A binder for this RCK C-terminal domain-containing protein has to reconcile two kinds of chemistry. The strands at the site present aliphatic and aromatic side chains, which are favorable to bury, while the neighboring loops carry charged groups, which give up water only at a cost. The binder here is an antibody Fv. All structures and binding effects described are computed predictions, not measurements.

Target sequence: MKDIAPVTMQVWIQPHSLYAGKRLSDIPLPEGCYLLGLVRDHRLLEDNSDLEIEINDYILAVALDPTHTAHLDSVLKRIEKHIEMTGAE

Starting design: VH: QVQLVQSGAEVKETGESLNISCKVSGNSFTKYYISWVRQMPGNGLEWMGRIYPGDSDTNYRPSFQGHVTISADKSTSTAYLQWRSLKASDTAMYYCARQQGFDPDGPFDYKGFDIWGQGTMVTVSS VL: EIVMTQSPLTLPVTPGAPASISCRSSQSSPSRFGPRLIDWYLQKPGQSPQLLIYLNSSRFSGVPDRFSGSGSGTDFTLKISRVEAEDVGVYYCMQSFSSADFGQGTRLEIK

Backbone model:
Amino acid sequence: MKDIAPVTMQVWIQPHSLYAGKRLSDIPLPEGCYLLGLVRDHRLLEDNSDLEIEINDYILAVALDPTHTAHLDSVLKRIEKHIEMTGAE
Amino acid sequence: QVQLVQSGAEVKETGESLNISCKVSGNSFTKYYISWVRQMPGNGLEWMGRIYPGDSDTNYRPSFQGHVTISADKSTSTAYLQWRSLKASDTAMYYCARQQGFDPDGPFDYKGFDIWGQGTMVTVSS
Amino acid sequence: EIVMTQSPLTLPVTPGAPASISCRSSQSSPSRFGPRLIDWYLQKPGQSPQLLIYLNSSRFSGVPDRFSGSGSGTDFTLKISRVEAEDVGVYYCMQSFSSADFGQGTRLEIK
Repeated sequence: MKDIAPVTMQVWIQPHSLYAGKRLSDIPLPEGCYLLGLVRDHRLLEDNSDLEIEINDYILAVALDPTHTAHLDSVLKRIEKHIEMTGAE
Repeated sequence: QVQLVQSGAEVKETGESLNISCKVSGNSFTKYYISWVRQMPGNGLEWMGRIYPGDSDTNYRPSFQGHVTISADKSTSTAYLQWRSLKASDTAMYYCARQQGFDPDGPFDYKGFDIWGQGTMVTVSS
Repeated sequence: EIVMTQSPLTLPVTPGAPASISCRSSQSSPSRFGPRLIDWYLQKPGQSPQLLIYLNSSRFSGVPDRFSGSGSGTDFTLKISRVEAEDVGVYYCMQSFSSADFGQGTRLEIK
């Protein structure tokens, strides 16, 4: 079995992030990827509830198998794309 | 090489104040958490709290909140563990240890407590 | 606060034999971060603790490959494939998200 070095990352929640206003449990993490924490206003938030994600948070995560790093990064950086128009605005 | 060098052993009496130090040599003092870990005689390791020297943000295990103060001096790359009034139950070995901080502008490469100080023995007699 | 429970608390081993140390995390928090990731430390007699394994299974720089870590959920294991005299000491598991919580320690002895 090869030694596999995990890849940790921190991902900024941008204003148009898909996850702004969602819960950490809403993130569809790839297999072998885990959350390590949530940073807000330069503080690591306590892990005592399913935290709501806010703009300018940083999500801390890890891919235990580094071949999943690009997938994890892509998932965490998803942005709201085109929202279906509901009116003639 | 990064090293954490702690101040020497202390013999004190109950009610006295004490300040022990942990000097970080090498780079990146402001980019790593410095934690304090207590080991009472014959017992295991107990995390007390930590500081992020970059902004002085501190966190304490609740049982230590109010009893000790953790601080840092960026100009000397030194973290401190301070008591205003020692108790006999403060007799223990105290370690400082470093951990990758969660700095939004810095690297994030978690590796646990990867570097430890040599320990400071504190003996408090009544 | 997460309680980390190690087993056994004392582990006598014949040199060259394998050793296995168990660590279990409590379920006292409705934690949102999913399965815990833990680190393992060794404190040799008279020394400071030293990191062995981080993030469940990654060996720290300079740690021999006879040490391996595994586990998921709340159950974690450190294994030593062939114990050597230099492996004597106390082994601690630890988790660290918002706080750090150590297990009570497992003292490995040569028999």

Numbering is sequential along each chain, and binder residues are marked heavy or light. At the outset, heavy CDR3 lies against target Thr8 to Gln10, and light CDR1 reaches target Leu24, Tyr34 and Asp47. Each step mutates the incumbent, the best design so far, and is judged against it.

## Step 1: Light position 33

Under light Phe33Tyr, predicted affinity stays about where it is. The phenylalanine, in CDR1, rests against target Leu24, Leu35, Gly37 and Asp47, and tyrosine keeps all of these but Gly37. Elsewhere, light Ser31 loses its hydrogen bond to target Asp47, and light Arg59 its salt bridge to target Asp3. The added hydroxyl appears to bring no net benefit, and phenylalanine stays.

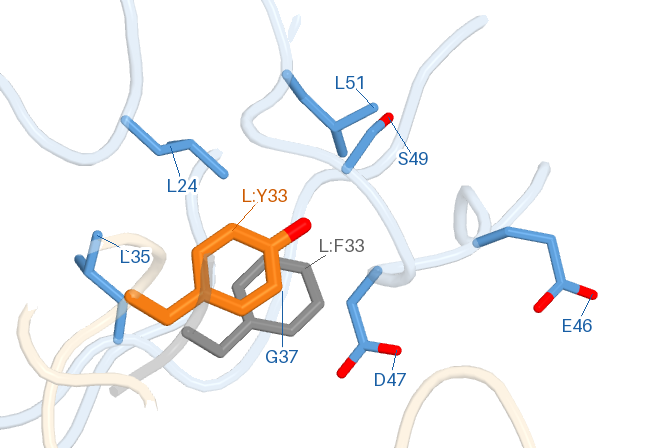
Light Phe33Tyr, with the old side chain in gray, the new one in orange, and target residues including Leu24, Leu35 and Asp47 in blue. These views use one predicted model apiece and draw its polar contacts as dashes; the text follows the consensus of the predictions, so the two can differ.

## Step 2: Light position 98

The sequence containing light Ser98Tyr is predicted to bind more tightly. Serine at this CDR3 position touches only target Glu46, whereas tyrosine also reaches target Leu45. The ring plausibly buries nonpolar surface that serine is too short to cover. This variant becomes the incumbent.

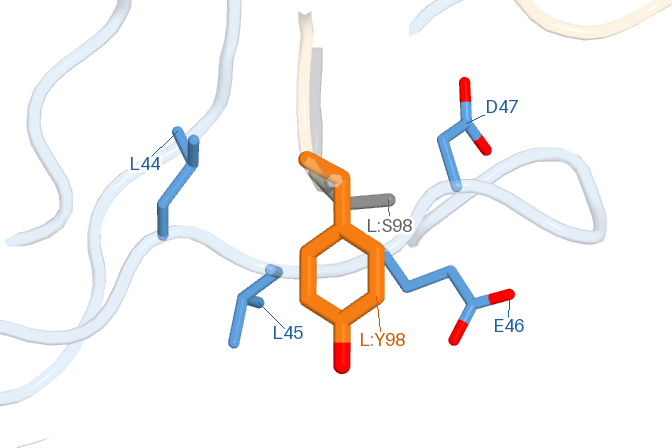
Light Ser98Tyr beside target Leu44, Leu45, Glu46 and Asp47.

## Step 3: Heavy 50 and light 98

What heavy Arg50Asn and light Tyr98Gly produce is weaker predicted binding. Glycine, having no side chain, gives up the packing against target Leu45 and Glu46. In heavy CDR2, asparagine loses the arginine's marginal contact with target Leu44. The missing ring is the likelier cause, given step 2, although the two mutations are not separated. Neither is kept.

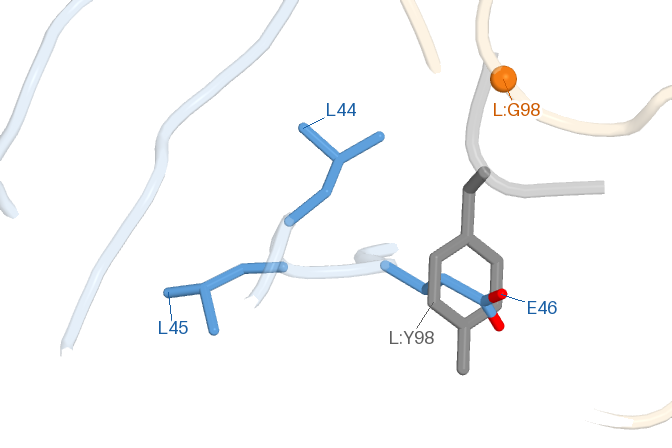
Light Tyr98Gly beside target Leu44, Leu45 and Glu46.

## Step 4: Two light-chain leucines

If light Leu37Val and light Leu55Val are tested together, they should come out about level with the incumbent. Light Val37, in CDR1, trades target Tyr34 and Leu64 for Leu36. Light Val55, in CDR2, keeps target Pro6 and adds Thr8, while light Ser58 slips off that proline. The exchanges seem roughly to cancel, and both leucines remain.

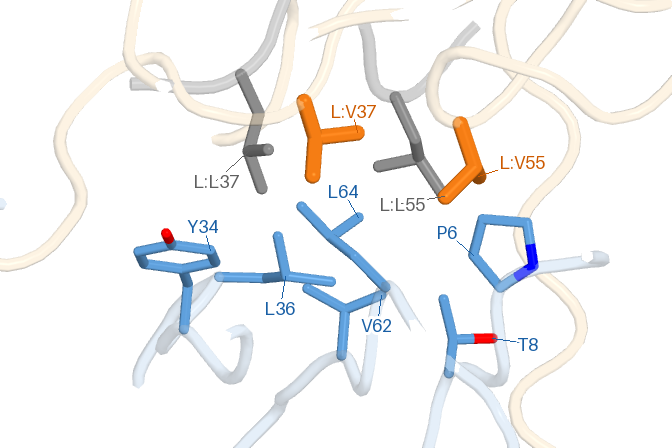
Light Leu37Val and Leu55Val among target Pro6, Thr8, Tyr34, Leu36 and Leu64.

## Step 5: Heavy 103 and 104

For heavy Asp103Phe with heavy Pro104Ala, the computed verdict is an impaired binder. In the incumbent's CDR3, the aspartate makes a backbone hydrogen bond with target Gln10 and the proline lies against target Tyr58. Phenylalanine instead meets target His42, and alanine only grazes target Gln10. Heavy Phe102 also leaves target Tyr58, so uncovering that ring may contribute to the loss. The pair is discarded.

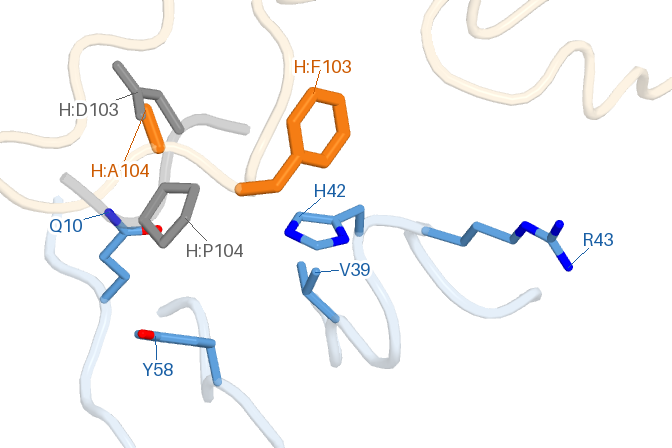
Heavy Asp103Phe and Pro104Ala near target Gln10, His42 and Tyr58.

## Step 6: Heavy 106 and light 58

Under heavy Gly106Asn and light Ser58Arg, predicted affinity moves sharply downward. The asparagine preserves the backbone hydrogen bond to target Gln10, but heavy Asp103 loses its own, and heavy Phe108 withdraws from target Met9 and Leu36. In light CDR2, arginine merely brushes target Pro6, where serine sits closely. Heavy CDR3 appears less well seated, though either mutation could be responsible. The incumbent stands.

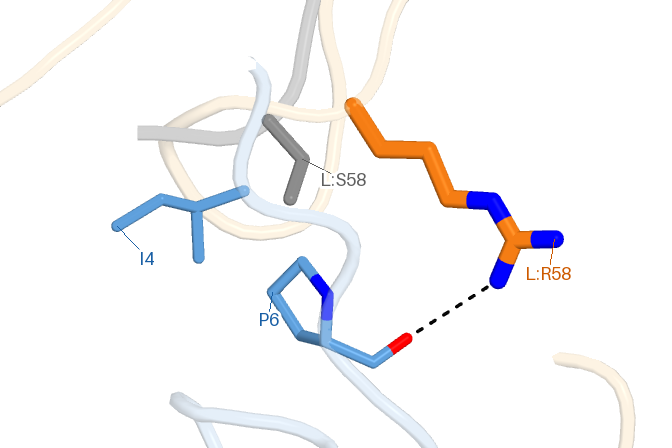
Light Ser58Arg near target Ile4 and Pro6.

## Step 7: Heavy CDR3 and light 37

The sequence containing heavy Asp103His, Pro104Val and Tyr110Thr with light Leu37Ser is predicted to bind far more loosely. The original heavy residues bond to target Gln10, cover Tyr58 and skim Thr8, while the light leucine contacts target Tyr34 and Leu64. The variant cannot be placed reliably on the target, so its contacts are unknown. It is set aside.

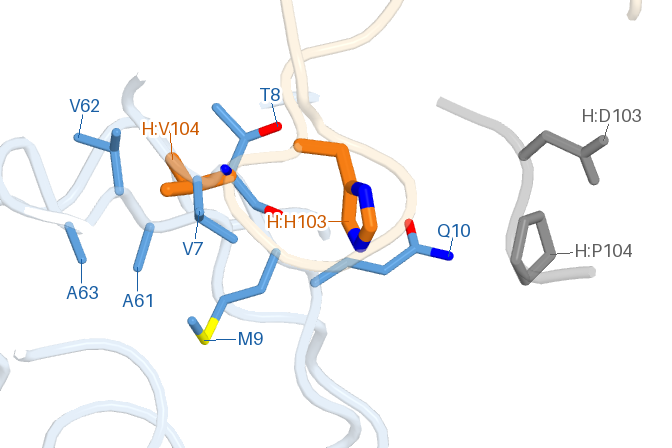
Heavy Asp103His and Pro104Val, laid onto the earlier design's pose, with target Thr8, Met9, Gln10 and Val62.

## Step 8: Heavy 108 and three light positions

What heavy Phe108His produces together with light Phe33Ile, Leu37Glu and Arg59Tyr is much weaker predicted binding. In the incumbent, heavy Phe108 spans target Thr8, Met9, Gln10, Leu36 and Leu60. Light Phe33 and Leu37 cover largely nonpolar surface around target Leu35 and Tyr34, and light Arg59 pairs with target Asp3. Polar groups at heavy 108 and light 37 may be costly to bury, but no dependable structure emerges to check this. Nothing is carried forward.

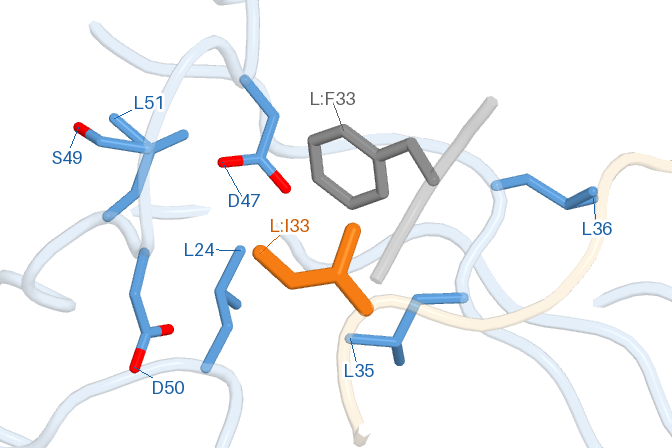
Light Phe33Ile, laid onto the earlier design's pose, near target Leu24, Leu35, Leu36 and Asp47.

## Step 9: Heavy 50 and 108

If heavy Arg50Tyr and heavy Phe108Trp are tested, they should come out far behind the incumbent. Tryptophan keeps the phenylalanine's packing partners and its backbone hydrogen bond to target Thr8. Tyrosine loses the faint contact with target Leu44, and light Leu37 moves from target Tyr34 to Leu36. These modest changes do not explain so large a drop. The bigger ring may fit poorly, or the arginine may play an indirect role, and both mutations are rejected.

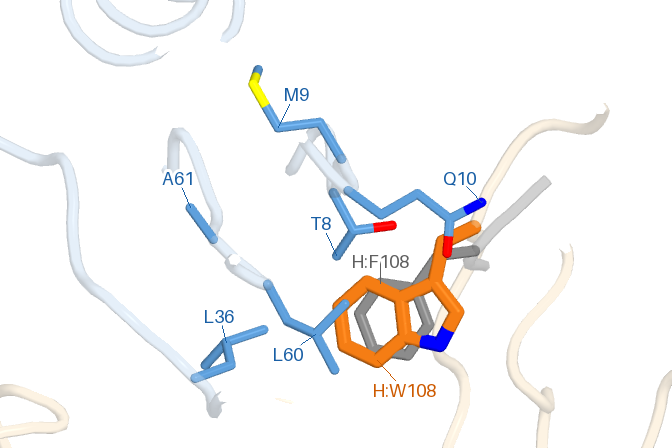
Heavy Phe108Trp against target Thr8, Met9, Gln10, Leu36 and Leu60.

## Step 10: Two mutations in each chain

For heavy Arg50Lys and Phe108Trp with light Ser31Arg and Tyr98Leu, the predicted verdict is a severely impaired binder. Light Arg31 turns a marginal contact with target Asp47 into a salt bridge. However, heavy Trp108 now lacks the backbone bond to target Thr8, light Leu98 holds target Glu46 but not Leu45, and heavy Lys50 has no lasting partner. The new charge pair apparently cannot offset the other changes, and the incumbent is unchanged.

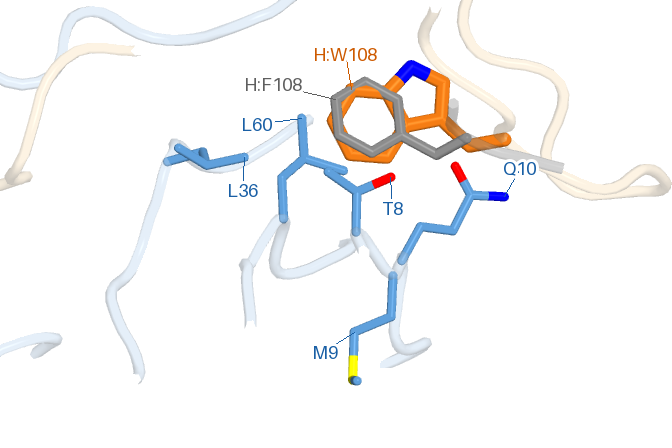
Heavy Phe108Trp with target Thr8, Met9, Gln10, Leu36 and Leu60.

## Step 11: Light position 55

Under light Leu55Met, modelled affinity moves downward. Methionine retains target Pro6 and adds Thr8, while light Ser58 leaves that proline and light Leu37 shifts from target Tyr34 to Leu36. Step 4 shows a similar rearrangement without a penalty, so contacts alone do not account for this one. The cost of ordering a more flexible side chain is one possibility. Leucine stays.

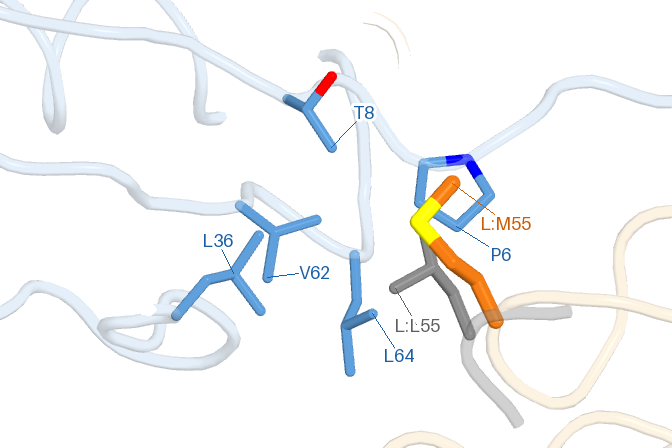
Light Leu55Met near target Pro6, Thr8, Leu36 and Val62.

## Step 12: CDR1 and CDR3 of both chains

The sequence containing heavy Tyr33Ile and Gly106Asn with light Phe33Asn and Tyr98Lys is expected to bind much more loosely. Heavy Tyr33 only skims target Leu44, and heavy Gly106 bonds to target Gln10. The two light rings cover target leucines 24, 35, 36, 38 and 45, a surface that polar replacements probably suit poorly. No trustworthy binding geometry is obtained to confirm that reading, and the variant is dropped.

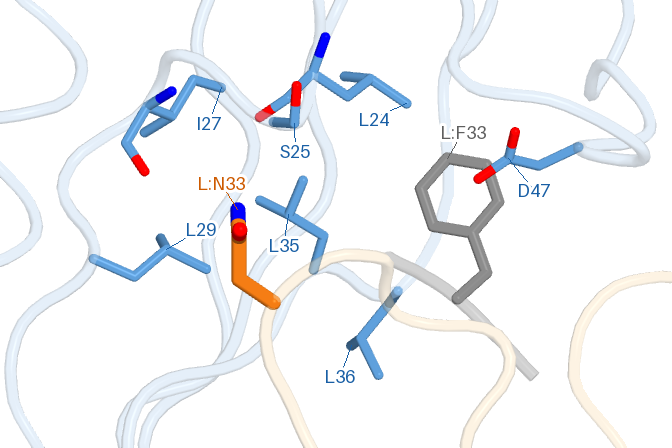
Light Phe33Asn, laid onto the earlier design's pose, near target Leu24, Leu35, Leu36 and Asp47.

## Step 13: Heavy position 104

What heavy Pro104Gln produces is weaker computed binding. Glutamine still touches target Tyr58 and adds His42, but heavy Asp103 loses its backbone hydrogen bond to target Gln10. Proline restricts backbone rotation and may hold its neighbor in position for that bond, an inference consistent with step 5. The proline is retained.

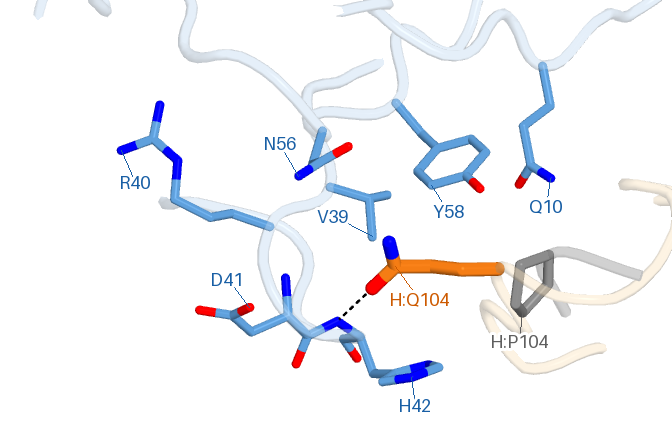
Heavy Pro104Gln near target Gln10, His42 and Tyr58.

## Step 14: Both CDR1 loops and heavy 106

If heavy Tyr32Asp and Gly106Val are tested with light Arg32Lys and Phe33Ile, they should come out ahead of the incumbent. Light Lys32 lies against target Ser49 and Asp50, whereas arginine only grazes target Leu24 and Asp47. Light Ile33 keeps target Leu24, Leu35 and Asp47 but releases Leu36 through Leu38. Heavy Val106 preserves the backbone bond to target Gln10, so glycine is not essential there.

Heavy 32 has no persistent target contact before or after, while heavy Asp55 gains a salt bridge to target Arg43. Better engagement of the charged loops may explain the gain, but no single mutation can be credited. All four enter the incumbent.

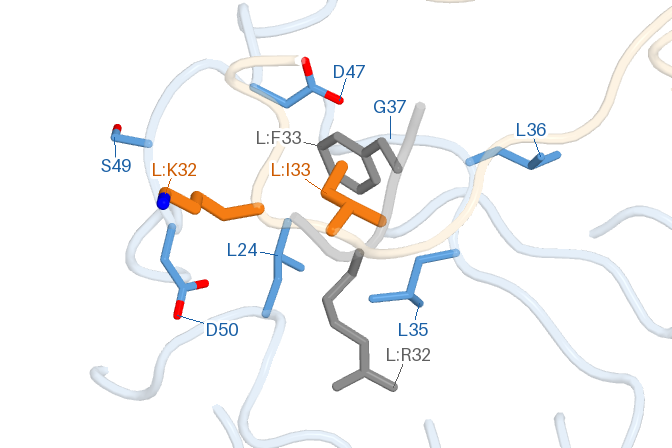
Light Phe33Ile and Arg32Lys, with the old binder laid onto the new pose, near target Leu24, Leu35, Asp47, Ser49 and Asp50.

## Step 15: Three aromatics and a leucine

For heavy Phe108Ile and Tyr110Ser with light Leu55Val and Tyr98Arg, the modelled verdict is a greatly impaired binder. Heavy Ile108 loses target Met9, Leu36 and the backbone bond to Thr8, and heavy Ser110 gives up a slight contact with that threonine. Light Val55 still meets target Pro6. Light Arg98 exchanges packing along target Leu44 to Glu46 for hydrogen bonds to the backbone of target Leu36, Leu45 and Asp47.

The binder shifts, gaining contacts at target His42 and Arg43 but breaking the bond between heavy Val106 and target Gln10. The new contacts seem a poor substitute for aromatic packing, and the set is rejected.

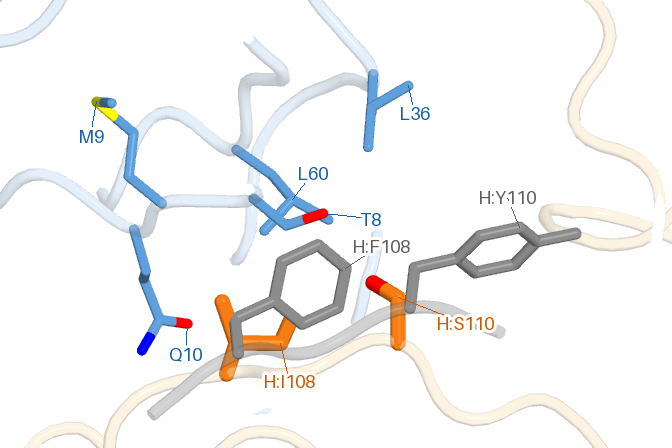
Heavy Phe108Ile and Tyr110Ser beside target Thr8, Met9, Gln10, Leu36 and Leu60.

## Step 16: Both CDR2 loops

Under heavy Tyr52Asp and light Asn56Thr, predicted affinity moves upward. Either residue at heavy 52 only brushes target His42, and light 56 has no stable target contact in either form. Heavy Pro104 loses target His42, and light Ile33 loses target Leu24, so the contacts do not explain the improvement. Longer-range attraction between the aspartate and target Arg43 is conceivable. Both mutations are kept.

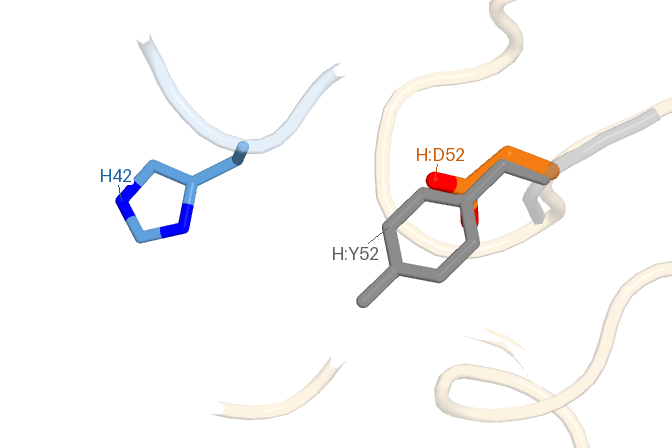
Heavy Tyr52Asp beside target His42.

## The resulting design

The best design carries heavy Tyr32Asp, Tyr52Asp and Gly106Val with light Arg32Lys, Phe33Ile, Asn56Thr and Ser98Tyr. It is predicted to bind far better than the starting design, with moderate confidence in the modelled interface.

Final sequence: VH: QVQLVQSGAEVKETGESLNISCKVSGNSFTKDYISWVRQMPGNGLEWMGRIDPGDSDTNYRPSFQGHVTISADKSTSTAYLQWRSLKASDTAMYYCARQQGFDPDVPFDYKGFDIWGQGTMVTVSS VL: EIVMTQSPLTLPVTPGAPASISCRSSQSSPSKIGPRLIDWYLQKPGQSPQLLIYLTSSRFSGVPDRFSGSGSGTDFTLKISRVEAEDVGVYYCMQSFYSADFGQGTRLEIK

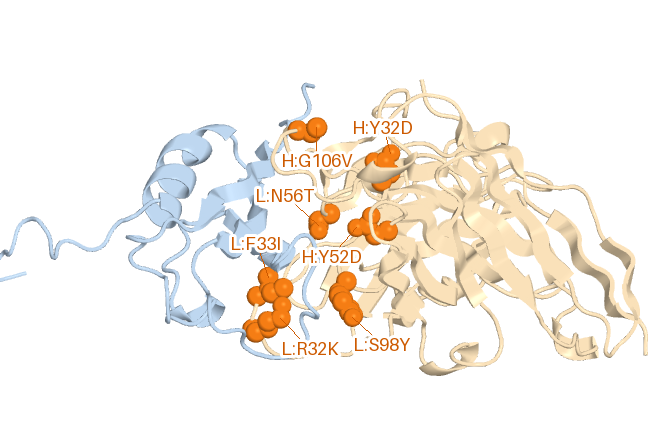
The whole final complex, with the target in pale blue, the binder in pale orange and side chains that differ from the start as orange spheres.

## What the target asks of a binder

The predictions favor a heavy CDR3 that makes backbone hydrogen bonds to target Thr8 and Gln10. They favor proline at heavy 104, against target Tyr58, and phenylalanine at heavy 108, over target Leu36 and Leu60, although the latter is never mutated alone. Heavy Phe102, which is not varied, extends this patch to target Val39.

In the light chain, the clearest preference is for tyrosine at 98, along target Leu44 to Glu46. Light 33 accommodates an aromatic ring or, alongside other mutations, isoleucine, while light 37 and 55 accept leucines or a pair of valines. Around this core, the favored design matches charges: heavy Asp55 and Asp57 meet target Arg43, light Arg59 meets target Asp3, and light Lys32 lies by target Asp47.

The predictions argue directly against glutamine at heavy 104 and methionine at light 55. Less certainly, because the evidence comes from combined mutations, they argue against replacing heavy Arg50 or Phe108, and against putting small polar or charged side chains at light 33, 37 or 98. An added contact is not expected to help if it costs core packing or the backbone bonds to the target's strand.